User: The target is an AlpA family transcriptional regulator from Burkholderiales.

Target sequence: MNPPTQITYPAGALLRVSQICRNTKTGQPGLLPINRATWYKWIAAGRVPEGRKLGEKTTVWPIEQVLNIGHAADA

Starting antibody Fv: VH: EVQLVQSGGDLVQPGGSLRLSCAVSGFTFSSYAMTWVRQAPGRGLEWVSLIHKSGTTYYADSVKGRFTISRDNSKNTLYLQMNSLRVEDTAVYYCARSDGDDPDDLYFEYWGQGTLVTVSS VL: DIQMTQSPSALSASVGDRVTITCQASQDIRMVLNWYQQKPGKAPKLLIYDADMLDTGVPSRFSGGGSGTDFTFTISSLQPEDIATYYCHQDMKYPLTFGQGTKVELK

Folding the sequences together gives this model.
């Protein structure tokens, strides 16, 4: 079995939770090694800013913000 | 096969003490958060306490200062020490295991069979 | 504390009926909500985690949805073995809290 294709995004990409977080029970990869519940808990704690609504049912975060989470929040 | 086997339920008087045990097998116990959830007769589920794999503990306000959750990883056993028991502590007590792959996932996939604690004068 | 309110408290339905249970959180819990099934004398069984994810081995007639404060649990075609009490549960914040339960009975 081949390893999963690495996912890359262009600069300025807007990402949904399903692209940011992994799912350990299904094996779905994510940009960060955390589950959806952890992401939401980080938002509630102020570690991650609120997402931007792109529409009524779509919340997104810029990729630069996602990649910067560990550095900025821990400083 | 994951198994959680409970013991220690009893009839006690108000103000008494009791220790519940939950012996586990079929998984690496030290890698998982463990919890206690209770259910009074004819009532719904109430979360009681949780212990992380790190040893950090959390309690419902109704039991803080009276109950102590602990684990002995060498014996694969979870404990709930219950002191200053009250009539409203009467319930079936369940132990349960959370998902161990992500420490913030606190949904409970495996449960013990339950043990009854009755607090009555 | 985050209060979880289920509706209805009880319902009766026939085999094959679509059954819908709602759960309302007193605060925004995003999708950090789980559903359990409990049969009399048995421990709860996890059915759905993270609002809409089926646990391994759970039949596809069960589904969940919603986000924020309003969530739904659906059995698309009720079977006799689905007679149970169903609980929602949030793990967004301590204390972890459950809804009061919904008892599903056969008509």
């Amino acid at each position: 079995m081949n390893p999963p294709t690495q996912i890359t995004y262009p600069a300025g990409a807007l990402l949904r939770v399903s692209q940011i977080c992994r799912n350990t029970k299904t094996g779905q990869p994510g940009l960060l090694p955390i589950n959806r519940a952890t992401w939401y808990k980080w938002i509630a704690a102020g570690r991650v800013p609120e997402g931007r609504k792109l529409g009524e049912k779509t919340t997104v975060w810029p990729i630069e913000q996602v990649l910067n989470i560990g550095h900025a929040a821990d400083a | 096969e994951v198994q959680l086997v409970q013991s220690g339920g009893d009839l006690v008087q108000p103000g008494g003490s009791l220790r519940l045990s939950c012996a586990v097998s079929g998984f690496t116990f030290s890698s998982y958060a463990m919890t206690w959830v209770r259910q009074a007769p004819g009532r719904g589920l109430e979360w009681v306490s949780l212990i992380h794999k790190s040893g950090t503990t959390y309690y419902a306000d109704s039991v803080k200062g009276r109950f102590t959750i602990s684990r002995d990883n060498s014996k694969n056993t979870l404990y709930l020490q219950m002191n200053s028991l009250r009539v409203e502590d009467t319930a079936v007590y369940y132990c349960a295991r959370s998902d161990g792959d992500d420490p913030d996932d606190l949904y409970f996939e495996y449960w013990g069979q339950g043990t009854l604690v009755t607090v009555s004068s | 504390d985050i209060q979880m309110t289920q509706s209805p408290s009880a319902l009766s339905a026939s085999v094959g009926d679509r059954v819908t249970i709602t759960c309302q959180a007193s605060q925004d819990i995003r999708m950090v909500l789980n559903w359990y099934q409990q049969k009399p004398g048995k421990a709860p069984k996890l059915l759905i985690y993270d609002a809409d994810m089926l646990d391994t081995g759970v039949p596809s007639r069960f589904s969940g949805g919603g986000s924020g404060t309003d969530f739904t649990f659906t059995i698309s075609s009720l079977q006799p073995e689905d007679i149970a009490t169903y609980y929602c549960h949030q793990d967004m914040k301590y204390p972890l809290t459950f809804g009061q339960g919904t008892k599903v009975e056969l008509k």

Expert: All structures and binding outcomes here are computed predictions, not measurements.

User: Numbering each chain sequentially, what does light p.Asp50Tyr do in CDR-L2?

Expert: Predicted affinity is higher, so this becomes the template. Asp50 makes a backbone hydrogen bond with target Arg36, whereas tyrosine rests against that residue, plausibly suiting arginine's long, flat-ended side chain. Heavy Asp104 also reaches target Ala37, though light Val32 leaves it and light Asp91 loses its salt bridge to target Lys41.

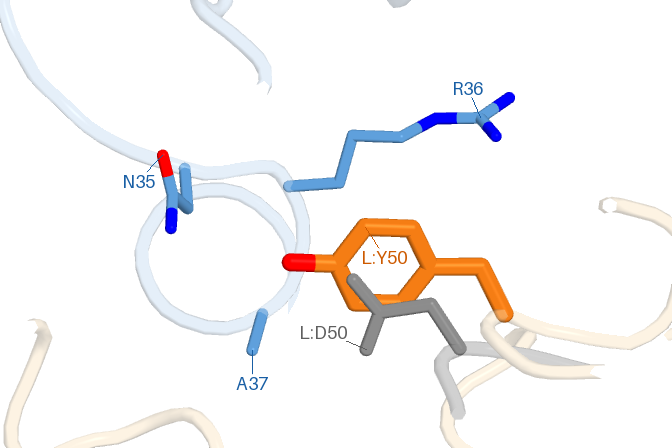
Light p.Asp50Tyr by target Asn35, Arg36 and Ala37, with the old side chain gray, the new orange and the target blue. Here and below, any dashes link polar atoms that lie close in one sampled model; the description keeps to bonds found in a majority of the models.

User: What about light p.Asp91Ala in CDR-L3?

Expert: Computed binding goes down. Asp91 has a backbone hydrogen bond with target Lys41, and the variant cannot be placed reliably. Alanine may be too small to support the loop, but the contacts don't settle it.

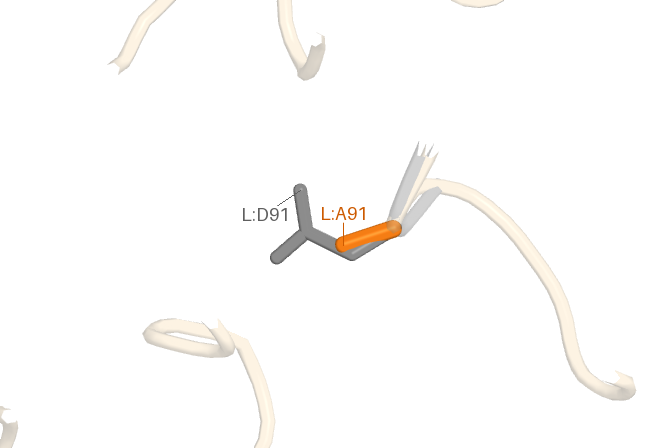
Light p.Asp91Ala, with no target residue near enough to draw.

User: And heavy p.Glu109Lys in CDR-H3, with light p.Tyr50Thr and p.Met92Phe?

Expert: Predicted affinity is much lower, with no dependable binding arrangement. In the template, Glu109 pairs with target Lys25, Tyr50 covers target Arg36, and CDR-L3's Met92 touches target Tyr40 and Lys41. Lysine facing lysine could repel, but no single change can be blamed.

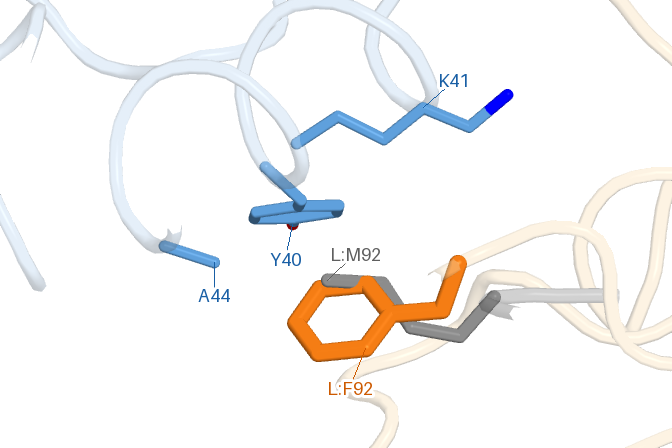
Light p.Met92Phe near target Tyr40, Lys41 and Ala44.

User: How does heavy p.Tyr107Gln fare in CDR-H3?

Expert: Computed binding holds about steady, and the template stays. Tyrosine lies against target Lys25, while glutamine only grazes it, and heavy Asp104 leaves target Ala37. The ring seems dispensable.

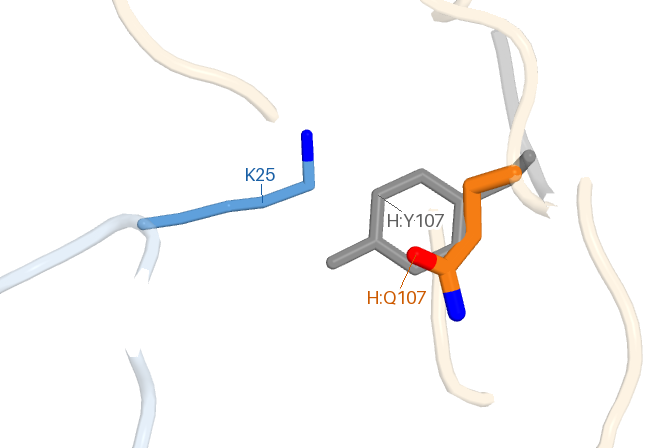
Heavy p.Tyr107Gln beside target Lys25.

User: What happens with light p.Arg30Tyr in CDR-L1?

Expert: Computed binding goes up, and the change is kept. Arginine touches target Tyr40 and forms a salt bridge with Glu50. Tyrosine spreads across target Tyr40, Ile43, Ala44 and Glu50, hydrogen bonding to the last. Covering this largely hydrophobic helix face probably outweighs the lost charge pair.

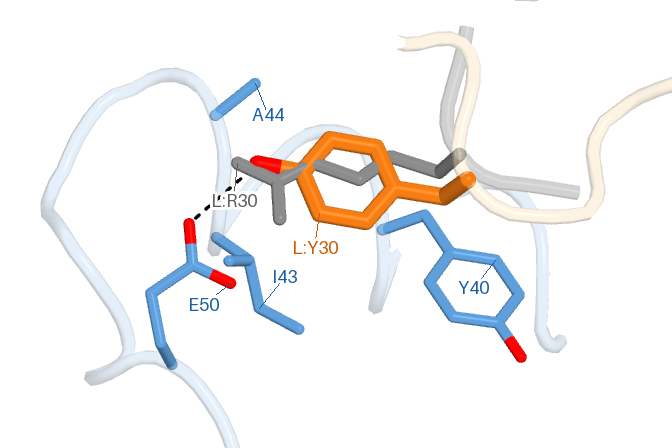
Light p.Arg30Tyr with target Tyr40, Ile43, Ala44 and Glu50.

User: And light p.Met92Glu?

Expert: Predicted affinity is far lower. Methionine nestles against target Tyr40 and Lys41; with glutamate, the complex is too uncertain to read. Despite the nearby lysine, this spot probably favors a nonpolar chain over a charge that is costly to bury.

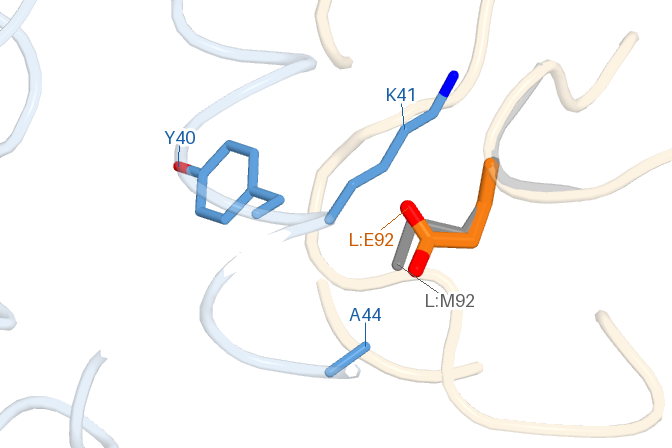
Light p.Met92Glu, overlaid on the template's pose, near target Tyr40, Lys41 and Ala44.

User: What does light p.Val32Phe do in CDR-L1?

Expert: It sends computed binding sharply down. Valine sits against target Tyr40, and no trustworthy pose emerges with phenylalanine. The larger ring may not fit beside the helix.

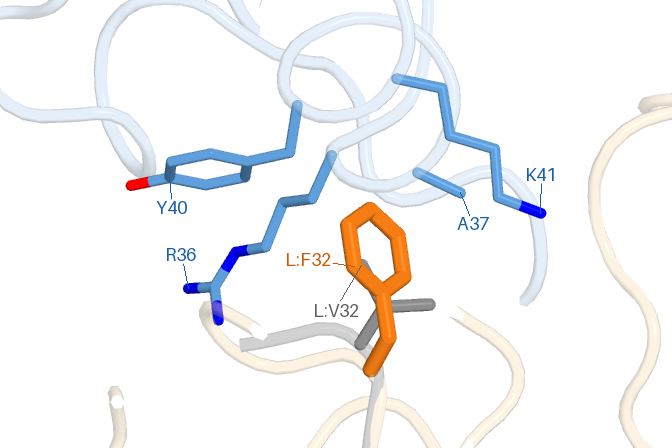
Light p.Val32Phe near target Arg36, Ala37, Tyr40 and Lys41.

User: What about light p.Met53Thr in CDR-L2?

Expert: Predicted affinity is essentially unchanged, so methionine stays. It only brushes target Asn23 and Arg36. Threonine hydrogen bonds to Arg36, and light Asp52 gains a salt bridge there, but these bonds may merely replace ones to water.

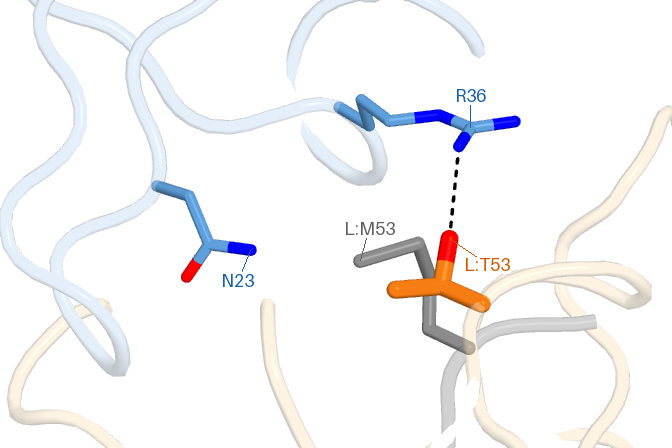
Light p.Met53Thr beside target Asn23 and Arg36.

User: And light p.Tyr30Asn?

Expert: Computed binding goes down steeply. Asparagine keeps target Tyr40 but loses Ile43, Ala44 and the hydrogen bond to Glu50, while light Met92 slips off Tyr40. A short polar side chain apparently cannot span this patch.

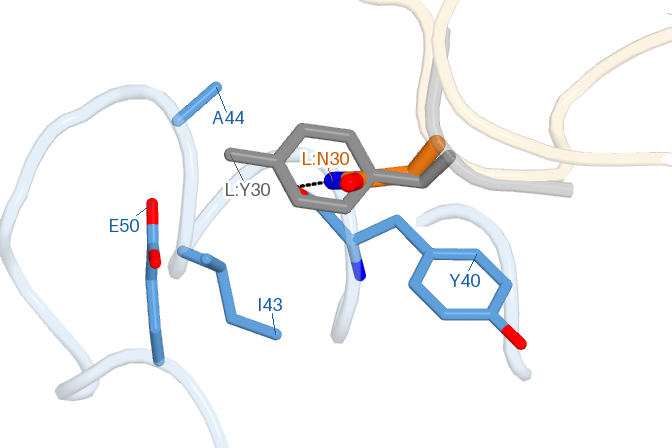
Light p.Tyr30Asn with target Tyr40, Ile43, Ala44 and Glu50.

User: How about heavy p.Asp99Asn and p.Leu106Arg in CDR-H3, plus light p.Asp55Ser in CDR-L2?

Expert: Together they give lower predicted affinity. Both aspartates form salt bridges with target Lys25, and neither replacement holds a stable contact. Leu106 skims target Lys41, where arginine brings like charges together. The binder shifts: heavy Pro103 meets target Ile34 and Thr38, while heavy Asp104 leaves Ala37 and Thr38. Poorer charge matching is a likely cause, though the changes cannot be separated.

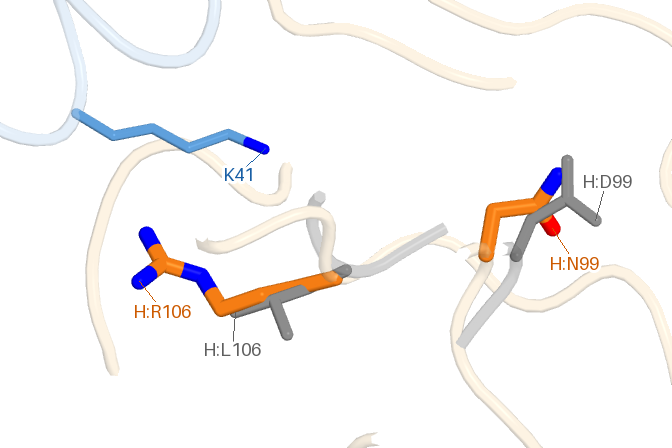
Heavy p.Asp99Asn and p.Leu106Arg, with the old binder overlaid on the new pose and target Lys41 drawn.

User: What does light p.Asp55Gln do alone?

Expert: Computed binding scarcely moves, and aspartate remains. Its salt bridge with target Lys25 becomes a hydrogen bond, and light Met53 settles against target Arg36. A neutral partner may suffice while heavy-chain acids still serve Lys25.

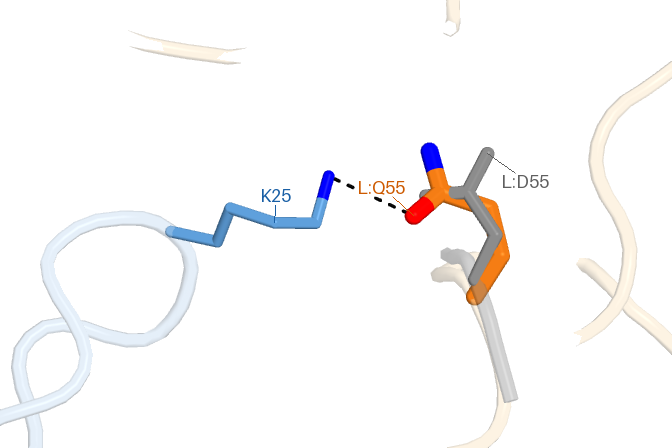
Light p.Asp55Gln beside target Lys25.

User: And heavy p.His52Glu in CDR-H2, heavy p.Asp101Thr in CDR-H3 and light p.Asp91Phe?

Expert: Predicted affinity is higher, and all three enter the template. Heavy position 52 has no lasting target contact either way. Thr101 gains a backbone hydrogen bond with target Thr24, where aspartate had no stable contact. Phe91 gives up the backbone bond with target Lys41 and lightly touches it and Ala37.

Elsewhere, heavy Asp105 bonds to target Thr24, and light Tyr50 meets Ala37 and bonds to its backbone, while heavy Asp104 loses contacts with Thr38 and Lys41. The rearrangement may explain the gain, but no change earns individual credit.

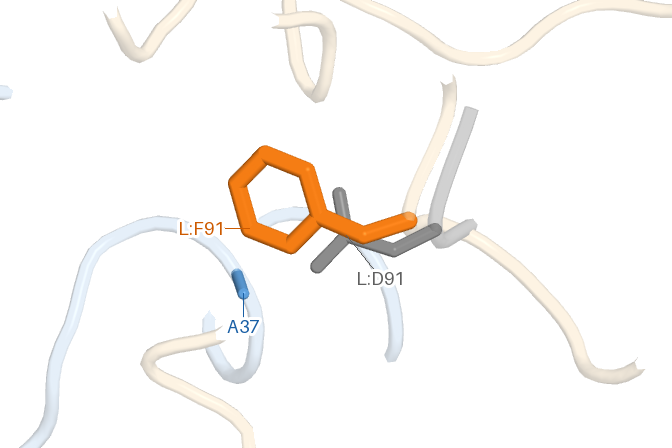
Light p.Asp91Phe near target Ala37.

User: What about light p.Met53Asp?

Expert: Predicted affinity stays about level, so it is not adopted. A glancing contact with target Asn23 and Arg36 gives way to a salt bridge with Arg36. As with threonine, an extra polar bond here seems worth little.

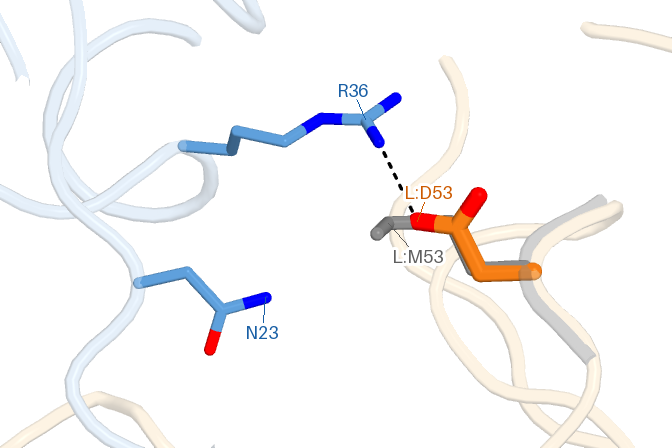
Light p.Met53Asp beside target Asn23 and Arg36.

User: And heavy p.Glu109Asp?

Expert: Computed binding goes down. Glutamate forms a salt bridge with target Lys25, which the shorter aspartate hardly reaches, and heavy Thr101 loses its bond with Thr24. New contacts from heavy Asp102 and Asp105 to target Asn35, and Asp104 to Lys41, don't compensate. Reach appears to matter, even with charge preserved.

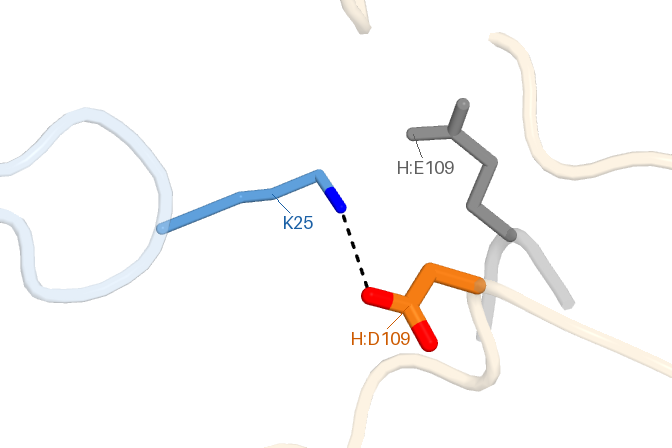
Heavy p.Glu109Asp beside target Lys25.

User: What of heavy p.Asp99Asn and p.Asp102Ile in CDR-H3, with light p.Tyr49Phe in the framework?

Expert: That combination leaves predicted affinity much lower. Asn99 loses target Lys25. Ile102 touches target Arg22 and Asn35 but lacks aspartate's salt bridge to Arg22. Phe49 keeps Lys25 but drops the hydrogen bond to target Asn23. Heavy Thr101 and Tyr107 also lose their contacts. Stripping polar partners from this basic loop probably hurts, though each change's share is unknown.

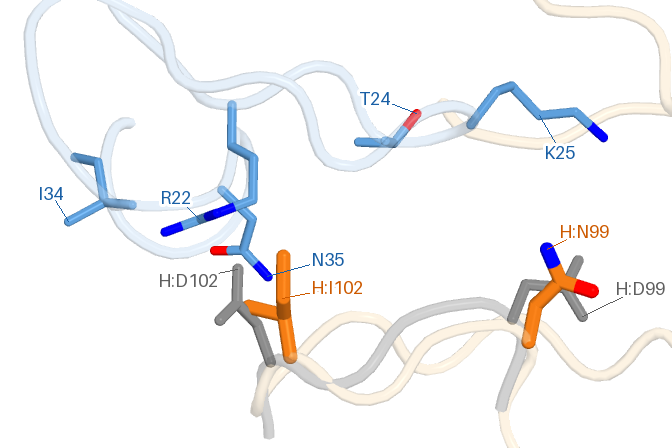
Heavy p.Asp102Ile and p.Asp99Asn with target Arg22, Thr24, Lys25, Ile34 and Asn35.

User: And heavy p.Thr101Asp with light p.Tyr30Leu and p.Tyr50Leu?

Expert: Computed binding goes far down. Asp101 trades the bond with target Thr24 for a salt bridge to Arg22, which heavy Asp102 loses. Leu30 keeps target Tyr40 and Ile43 but not Ala44 or the Glu50 bond. Leu50 touches target Arg36, Ala37 and Tyr40 without bonding to Ala37's backbone. Heavy Asp104 and light Phe91 gain helix contacts, so nonpolar contact may not replace the tyrosines' hydrogen bonds, though no change is isolated.

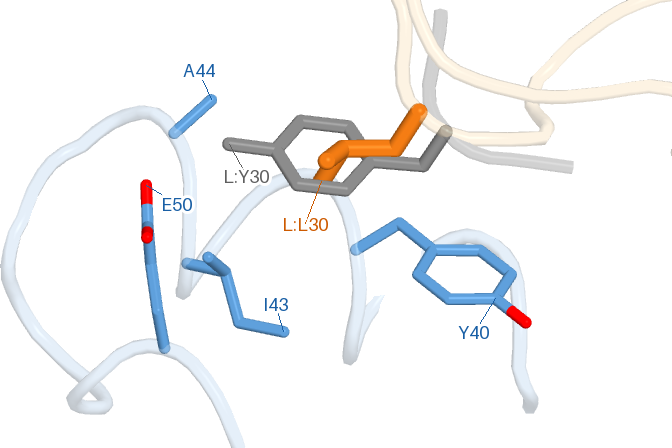
Light p.Tyr30Leu with target Tyr40, Ile43, Ala44 and Glu50.

User: Which design is best overall, and what does this target want?

Expert: The best carries heavy p.His52Glu and p.Asp101Thr with light p.Arg30Tyr, p.Asp50Tyr and p.Asp91Phe. Its predicted affinity is far higher than the start's, and its interface is modelled confidently.

Final sequence: VH: EVQLVQSGGDLVQPGGSLRLSCAVSGFTFSSYAMTWVRQAPGRGLEWVSLIEKSGTTYYADSVKGRFTISRDNSKNTLYLQMNSLRVEDTAVYYCARSDGTDPDDLYFEYWGQGTLVTVSS VL: DIQMTQSPSALSASVGDRVTITCQASQDIYMVLNWYQQKPGKAPKLLIYYADMLDTGVPSRFSGGGSGTDFTFTISSLQPEDIATYYCHQFMKYPLTFGQGTKVELK

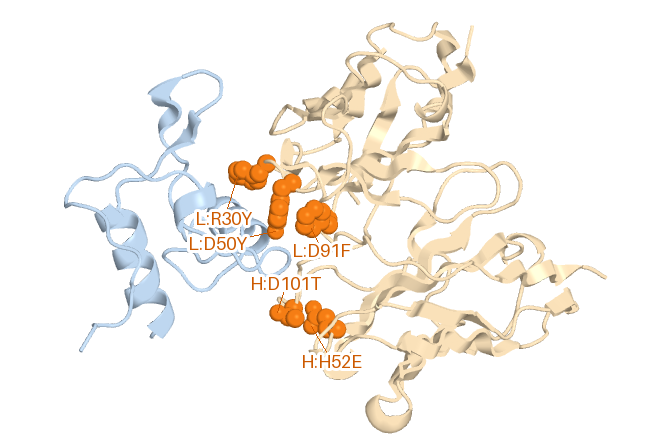
The final complex, with the target pale blue, the binder pale orange and changed side chains as orange spheres.

Along the target's helix, the predictions favor tyrosine at light 30, spanning Tyr40, Ile43, Ala44 and Glu50, and at light 50, covering Arg36 and Ala37. Nearby, they prefer compact valine at light 32 and nonpolar methionine at light 92.

For the target's basic loop, they favor acids: heavy Glu109 with its full reach to Lys25 and, on evidence from combined changes, heavy Asp99 at Lys25 and Asp102 at Arg22. Light 53, light 55 and heavy 107 tolerate the single changes tried.

They argue against a short polar residue at light 30, a bulky ring at light 32, alanine at light 91, glutamate at light 92 and, less certainly, positive charges facing target Lys25 or Lys41.